# Side-chain recognition in a minibinder for calpastatin

The target was calpastatin from Alphaproteobacteria, possibly a single domain of it.

Target sequence: MSDDDPFDLRRFVEAQAPVIETAMAELAAGRKRTHWMWFVFPQLEGLGSSAMAKRYAIGSAAEARAFLVHEVLGERLRACTRLVVAAERPLAEIFGAPDDLKFKSSMTLFAEAAPRETLFAEAIARCCGGARDTATLRRLAQ

Starting binder sequence: MSRYERIFLIEEALEDMVEKFLEEYLGIEERVELFSKFFSYLWDEFMEKLDYGEDLRVIIREIKNISDEELEEMFDKAEEELR

This is the structural model for those sequences.
Amino acid sequence: MSDDDPFDLRRFVEAQAPVIETAMAELAAGRKRTHWMWFVFPQLEGLGSSAMAKRYAIGSAAEARAFLVHEVLGERLRACTRLVVAAERPLAEIFGAPDDLKFKSSMTLFAEAAPRETLFAEAIARCCGGARDTATLRRLAQ
Amino acid sequence: MSRYERIFLIEEALEDMVEKFLEEYLGIEERVELFSKFFSYLWDEFMEKLDYGEDLRVIIREIKNISDEELEEMFDKAEEELR
Repeated sequence: MSDDDPFDLRRFVEAQAPVIETAMAELAAGRKRTHWMWFVFPQLEGLGSSAMAKRYAIGSAAEARAFLVHEVLGERLRACTRLVVAAERPLAEIFGAPDDLKFKSSMTLFAEAAPRETLFAEAIARCCGGARDTATLRRLAQ
Repeated sequence: MSRYERIFLIEEALEDMVEKFLEEYLGIEERVELFSKFFSYLWDEFMEKLDYGEDLRVIIREIKNISDEELEEMFDKAEEELR
């Protein structure tokens, strides 16, 4: 019997469904205005303590890879990432604090999980000054 | 404590309060869109307090002590502006 969702990625699909069009429109305009960061640019577990942070945390590199190959979530993450890169604005202007740091953390996670894919490393180089998030790297190393 | 650390703590307190209000007080099951918009409505107020120089502990206490009745009034205003 197949279990098509061993990481419960459905939680991201359901959270995104009512807001993803709004999120993409805000990114295309170069300014985030509403709250969707935790489930659009997810971070590795352990970086936040709220119920929202815990519910939408990615628990492992394996979950991050599953997110990237997911037929809906993977393409959404790539599209949203490309919008941020294309804005050519400082992350502080697009996201504000603290979401600018959440973007860096998320890009670090996915760059580490999928090292052959260049988009997330490009986002780090162009949007984050080439610096990866050390808290994410430390947690991935165990 | 850095400014980013203070902002992060405020964000987490607001997230928990809004989620509790929507789920426990209003009983709303499909709450993500409402959460996003209501959180954003409140966020600007508390960021203004931080920028004005209000103490972090006072801001967190204010967030935790907003009554459900006050939250409902704010929610009604936010819905009116969002419609």

All structures and binding outcomes described here came from computation, and none was measured.

## 1. Candidate E12L, F39N

The starting binder served as the first template. This candidate changed E to L at position 12 and F to N at position 39. E12 had hydrogen-bonded to the target's S49–S50 loop, and binder F39 had rested against target H35.

Modelled with the target, the variant was seemingly a much weaker binder. No reliable binding arrangement emerged. Leucine cannot supply side-chain hydrogen bonds and asparagine lacks an aromatic face, so either mutation could have been responsible.

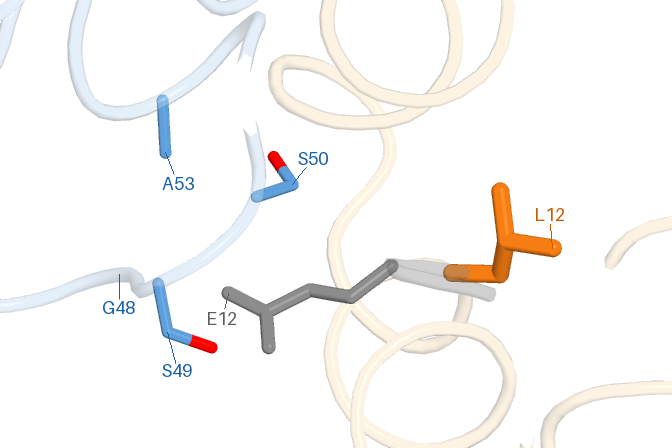
E12L, laid onto the template's pose near target G48, S49, S50 and A53, with the old side chain gray, the new one orange and target residues blue. Throughout, dashed lines are the polar contacts of just the one model drawn; a bond that most other predictions lack is treated as absent in the text.

## 2. Candidate Y4F, E12R, E19L

The mutations were Y to F at position 4, E to R at position 12 and E to L at position 19. Y4 had lain against target A97, P98, D100 and L101, hydrogen-bonding to D100. E12 had engaged the serine loop, while E19 only grazed target A51 and M52.

In predicted binding, these changes left the candidate far inferior to the template. Its placement was uncertain. Loss of the tyrosine hydroxyl and a long, positive arginine beside the loop were both plausible causes.

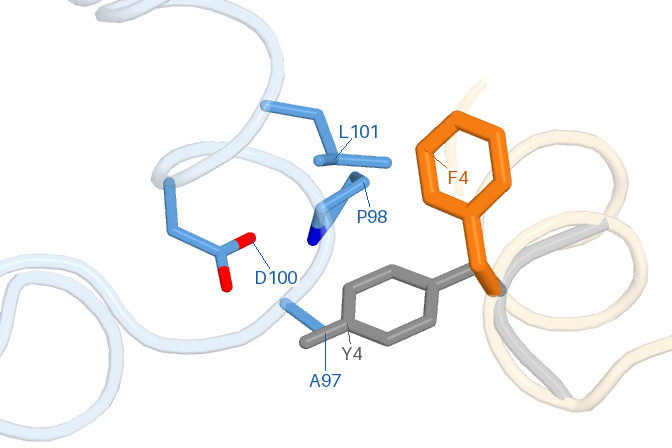
Y4F, superimposed on the template's pose beside target A97, P98, D100 and L101.

## 3. Candidate E12Y

A single mutation, E to Y at position 12, replaced the carboxylate that had bonded to target S49 and the backbone of S49 and S50.

Set against the template, the candidate underperformed in predicted binding. Again, the complex could not be modelled with confidence. A rigid ring was probably too bulky so close to the target's backbone.

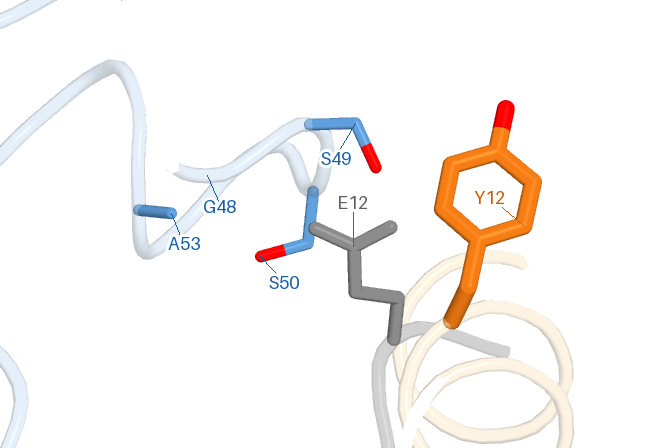
E12Y beside target G48, S49, S50 and A53.

## 4. Candidate S36D, W43F

On the binder's second helix, the mutations were S to D at position 36 and W to F at position 43. S36 had hydrogen-bonded to the backbone of target H35, and W43 had brushed target A97 and P98.

The modelled variant appeared to bind much more weakly and had no dependable orientation. Aspartate is larger than serine, charged and without its hydroxyl, which may have spoiled a close approach to the backbone. The smaller ring at position 43 could also have contributed.

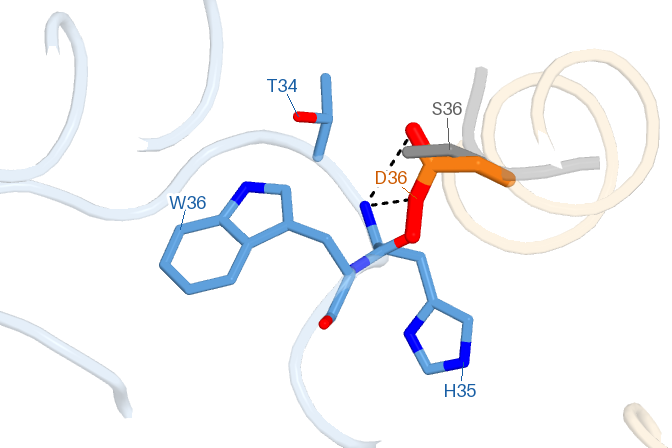
S36D near target T34, H35 and W36.

## 5. Candidate I7A, E19W

This candidate changed I to A at position 7 and E to W at position 19, both on the first helix. I7 had leaned on target A97 and P98, whereas E19 scarcely reached target A51 and M52.

Together, the mutations made the binder superior in predicted binding, and it became the template. W19 lay against target M52, A7 kept only a faint contact with P98, and binder E33 left target V19. An indole suits methionine's flexible, nonpolar side chain, which made W19 the likelier source of the gain, although it was not tested alone.

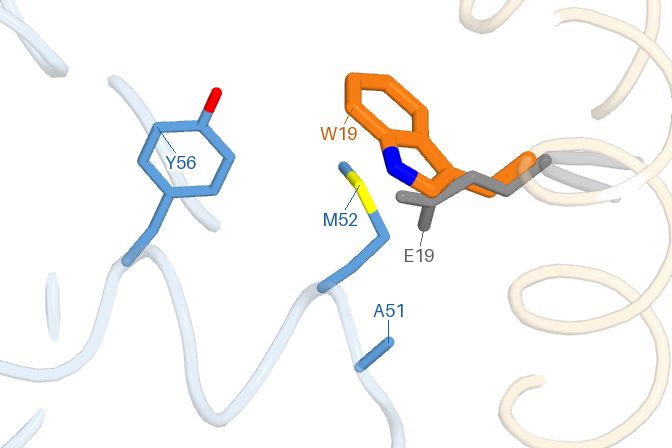
E19W with target A51, M52 and Y56.

## 6. Candidate E12G

The mutation was E to G at position 12. In the template, the glutamate touched target S49 and S50 and hydrogen-bonded to S49, including its backbone.

The candidate outperformed the template in predicted binding and replaced it. G12 hardly met S50, but contacts appeared elsewhere: binder E15 with target S50, binder E29 with target P18, and binder V32 with target V19. Removing the side chain may have let the helices settle more favorably. Together with the tyrosine result, this suggested that room mattered more here than glutamate's hydrogen bonds.

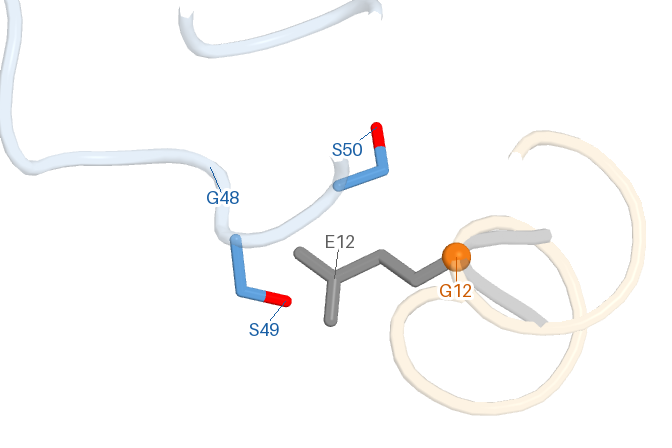
E12G next to target G48, S49 and S50.

## 7. Candidate F39D

Changing F to D at position 39 of the binder exchanged the ring that had rested on target H35 for a short acid.

In the modelled complex, the variant was seemingly a far weaker binder. It had no well-defined position on the target. As with the earlier asparagine, a small polar group probably could not replace a flat, nonpolar surface against the histidine.

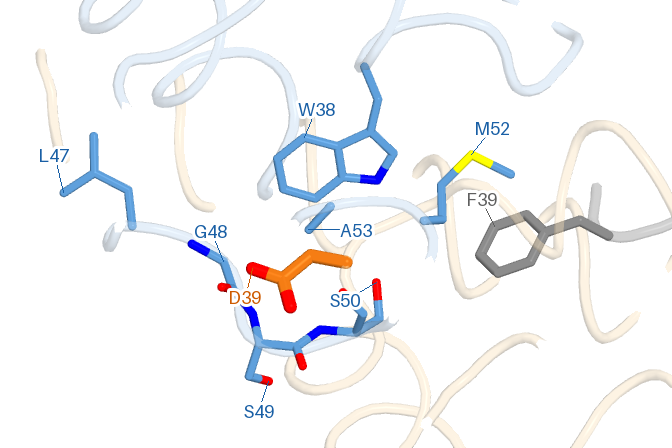
F39D, overlaid on the template's pose, with target W38, L47, G48, S49, S50, M52 and A53.

## 8. Candidate F35R

This candidate changed F to R at position 35 of the binder. The phenylalanine had bridged target H35 and M52.

For binding the target, the mutation was predicted to leave the design far inferior to the template. R35 only skimmed M52, and binder S36 lost its backbone-to-backbone hydrogen bond with target H35. Binder E29 and V32 parted from target P18 and A15, respectively, although binder F8 and E11 gained contact with target W38. A flexible, charged chain apparently could not fill the space that the ring had occupied.

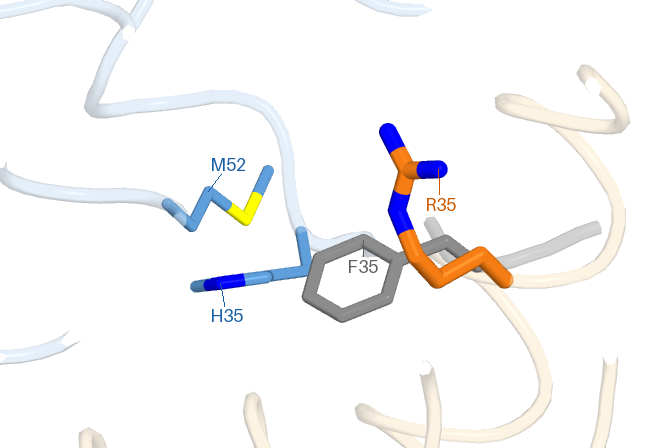
F35R with target H35 and M52.

## 9. Candidate A7L

The mutation was A to L at position 7, where alanine had made only glancing contact with target P98.

Predicted binding surpassed that of the template, and the leucine was carried forward. L7 covered target A97 and P98, and neighboring F8 reached target L101, while binder E29 lost target P18. Alanine and proline offer a small nonpolar patch, which the longer aliphatic side chain probably buried more fully.

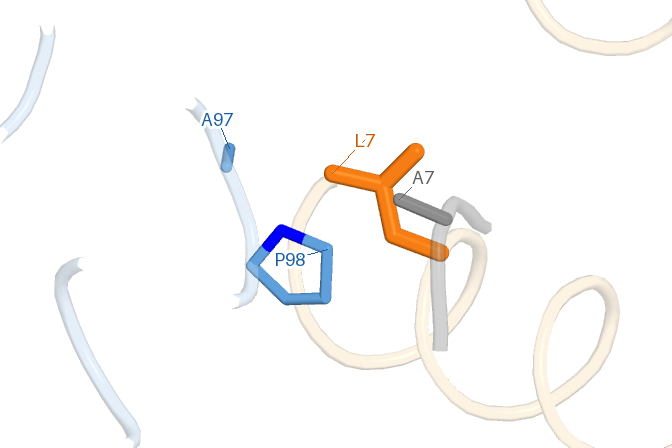
A7L beside target A97 and P98.

## 10. Candidate E11H, G12D, F35W

The mutations were E to H at position 11, G to D at position 12 and F to W at position 35. E11 had touched target H35 and formed a salt bridge with K102, despite lying near the like-charged D99. G12 had grazed target S50, and binder F35 had spanned target H35 and M52.

The modelled variant appeared to be a much weaker binder. H11 touched target P98 and hydrogen-bonded to K102, whose salt bridge passed to binder E15. D12 bonded to target S49, and W35 kept the phenylalanine's partners. However, binder Y4 lost target P98, and L7 lost both A97 and P98. Histidine may have displaced these neighbors, but the combination could not establish that.

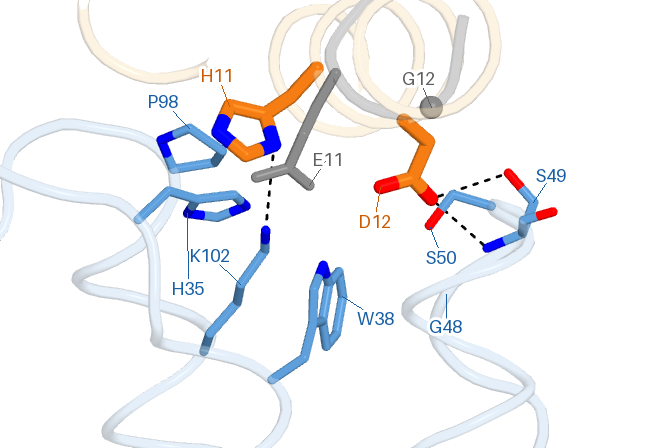
E11H and G12D among target H35, W38, G48, S49, S50, P98 and K102.

## 11. Candidate G12D, F35W, F46L

This candidate combined G to D at position 12, F to W at position 35 and F to L at position 46. G12 had barely reached target S50, binder F35 had contacted target H35 and M52, and F46 had no persistent target partner.

The mutations made the binder superior in predicted binding, and all were retained. D12 sat against target S49 and S50 and hydrogen-bonded to the backbone of both. W35 still bridged H35 and M52, L46 had no lasting target contact, and binder S40 gained target T34.

Aspartate, shorter than glutamate, plausibly supplied hydrogen bonds without crowding the loop, though no mutation could be credited individually. The comparison also cast suspicion on H11 in candidate 10, with the caveat that position 46 differed too.

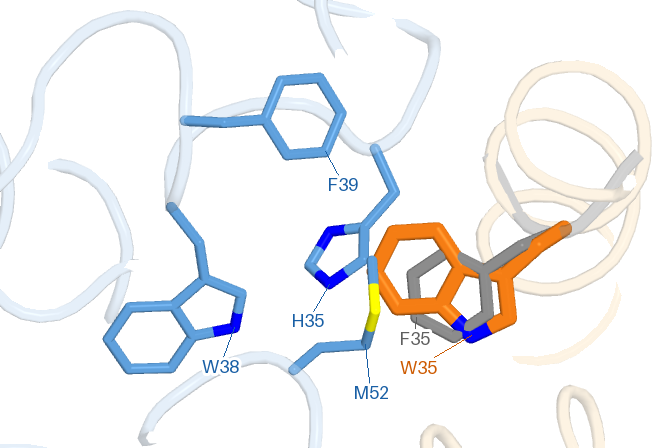
F35W with target H35, W38, F39 and M52.

## 12. Candidate F8E, L9M, K77E

The changes were F to E at position 8, L to M at position 9 and K to E at position 77. F8 had nestled among target W38, L47, P98 and K102. Neither L9 nor K77 had steadily touched the target.

The candidate fell far short of the template in predicted binding. E8 retained only P98, and the other new residues made no stable target contacts. Putting a charge in a largely nonpolar site was the likeliest cause, although effects on the binder's own fold could not be excluded.

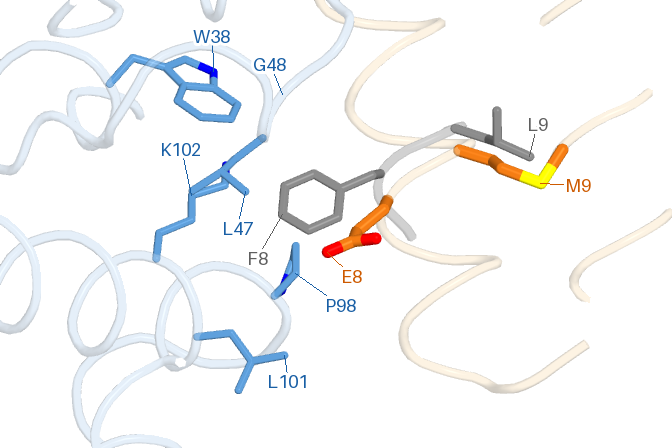
F8E and L9M, with target W38, L47, G48, P98, L101 and K102.

## 13. Candidate E33K

Changing E to K at position 33 reversed the charge of a binder residue that had lain against target V19.

In complex with the target, the variant was predicted to bind much more weakly. K33 shifted to target P18, which binder E29 also reached, and binder W35 gained target F39. Meanwhile, binder E11 and S36 stopped packing against target H35. The glutamate had formed no salt bridge with the target, so the contacts did not readily explain so large a decline.

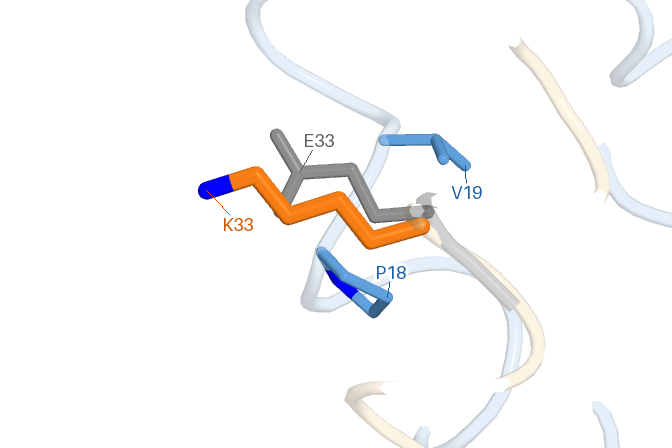
E33K near target P18 and V19.

## 14. Candidate S40G

The mutation was S to G at position 40. The serine had hydrogen-bonded to the backbone of target R33 and H35 while touching T34.

This change left the binder far inferior to the template in modelled binding. G40 merely brushed R33 and H35, and binder S36 no longer nestled against target H35. The hydroxyl had probably fastened the second helix to this loop, and glycine's flexibility may also have loosened the helix.

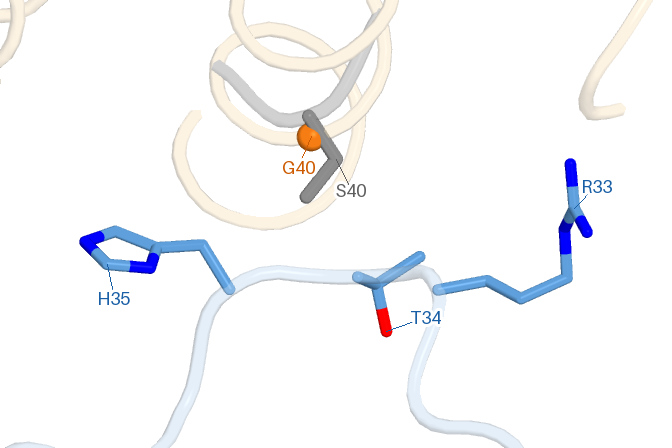
S40G beside target R33, T34 and H35.

## 15. Candidate F39W

This candidate changed F to W at position 39 of the binder, enlarging the ring that had rested on target H35.

Its predicted binding trailed the template's by a wide margin. W39 still met H35, and binder W19 gained target A51. However, binder S40 lost target T34 and its hydrogen bond to the R33 backbone, and binder E11 lost target H35. The indole may have pushed the loop and helix apart. Given the asparagine and aspartate results, the site seemed to require both a nonpolar face and the size of phenylalanine.

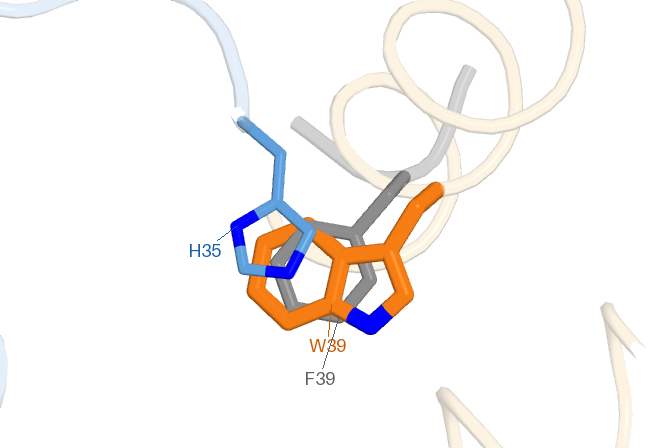
F39W against target H35.

## 16. Candidate E11H, W19M, F75L

The mutations were E to H at position 11, W to M at position 19 and F to L at position 75. E11 had touched target H35 and paired with K102 near D99. W19 had covered target M52, and F75 had no regular target contact.

Modelled with the target, the variant was seemingly a far weaker binder. H11 contacted H35 and P98 and hydrogen-bonded to K102, which now paired with binder E15. M19 still met M52, and L75 had no steady partner on the target. As in candidate 10, binder L7 lost target A97 and P98. The repetition suggested that histidine competed with leucine for the proline, although H11 was never tested alone.

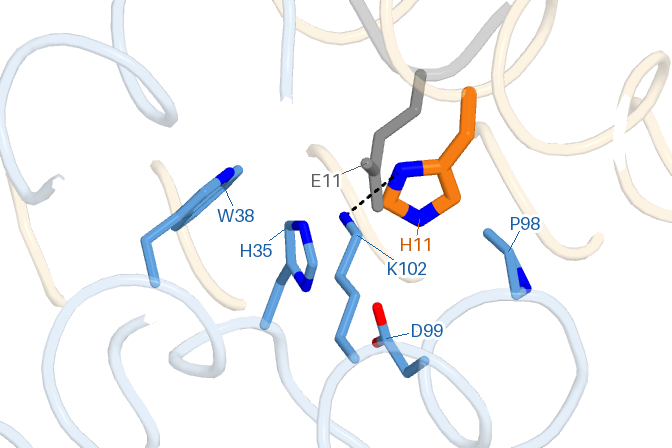
E11H with target H35, W38, P98, D99 and K102.

## The resulting design

Candidate 11 was the best overall, with a confidently modelled interface and far better predicted binding than the starting design. Its net mutations were I7L, E12D, E19W, F35W and F46L.

Final binder sequence: MSRYERLFLIEDALEDMVWKFLEEYLGIEERVELWSKFFSYLWDELMEKLDYGEDLRVIIREIKNISDEELEEMFDKAEEELR

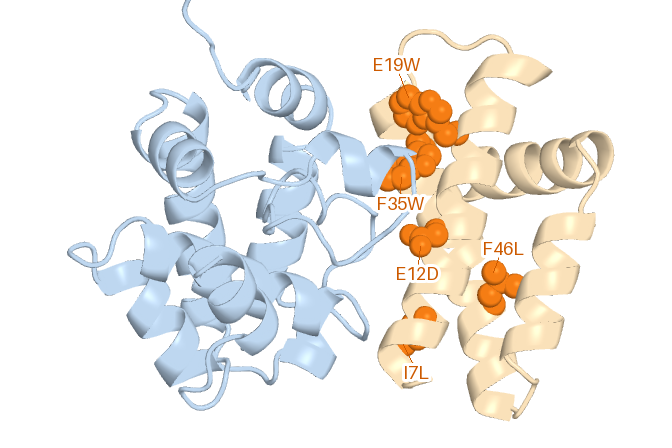
The whole final complex, with the target pale blue, the binder pale orange and side chains that differ from the start as orange spheres.

## What the predictions favored

On the binder's first helix, the predictions favored nonpolar cover for the target's P98 region, supplied by Y4, L7 and F8, with Y4 also bonding to target D100. Binder E11 paired with target K102. Position 12 suited glycine or a short acid beside the target's serine loop, and W19 covered target M52. Binder E15 and D16, never varied, added hydrogen bonds to target H35, W38, S50 and A51.

On the second helix, they favored aromatic rings around target H35: phenylalanine or tryptophan at position 35, and phenylalanine at position 39. Serines at positions 36 and 40 bonded to the target's backbone, and glutamate was preferred to lysine at position 33.

The predictions argued against bulk at position 12, charge in place of the rings at positions 35 and 39, a larger ring at position 39 and loss of the hydroxyl at position 40. Less certainly, because they came with other mutations, they also disfavored an acid at position 8 or 36 and histidine at position 11.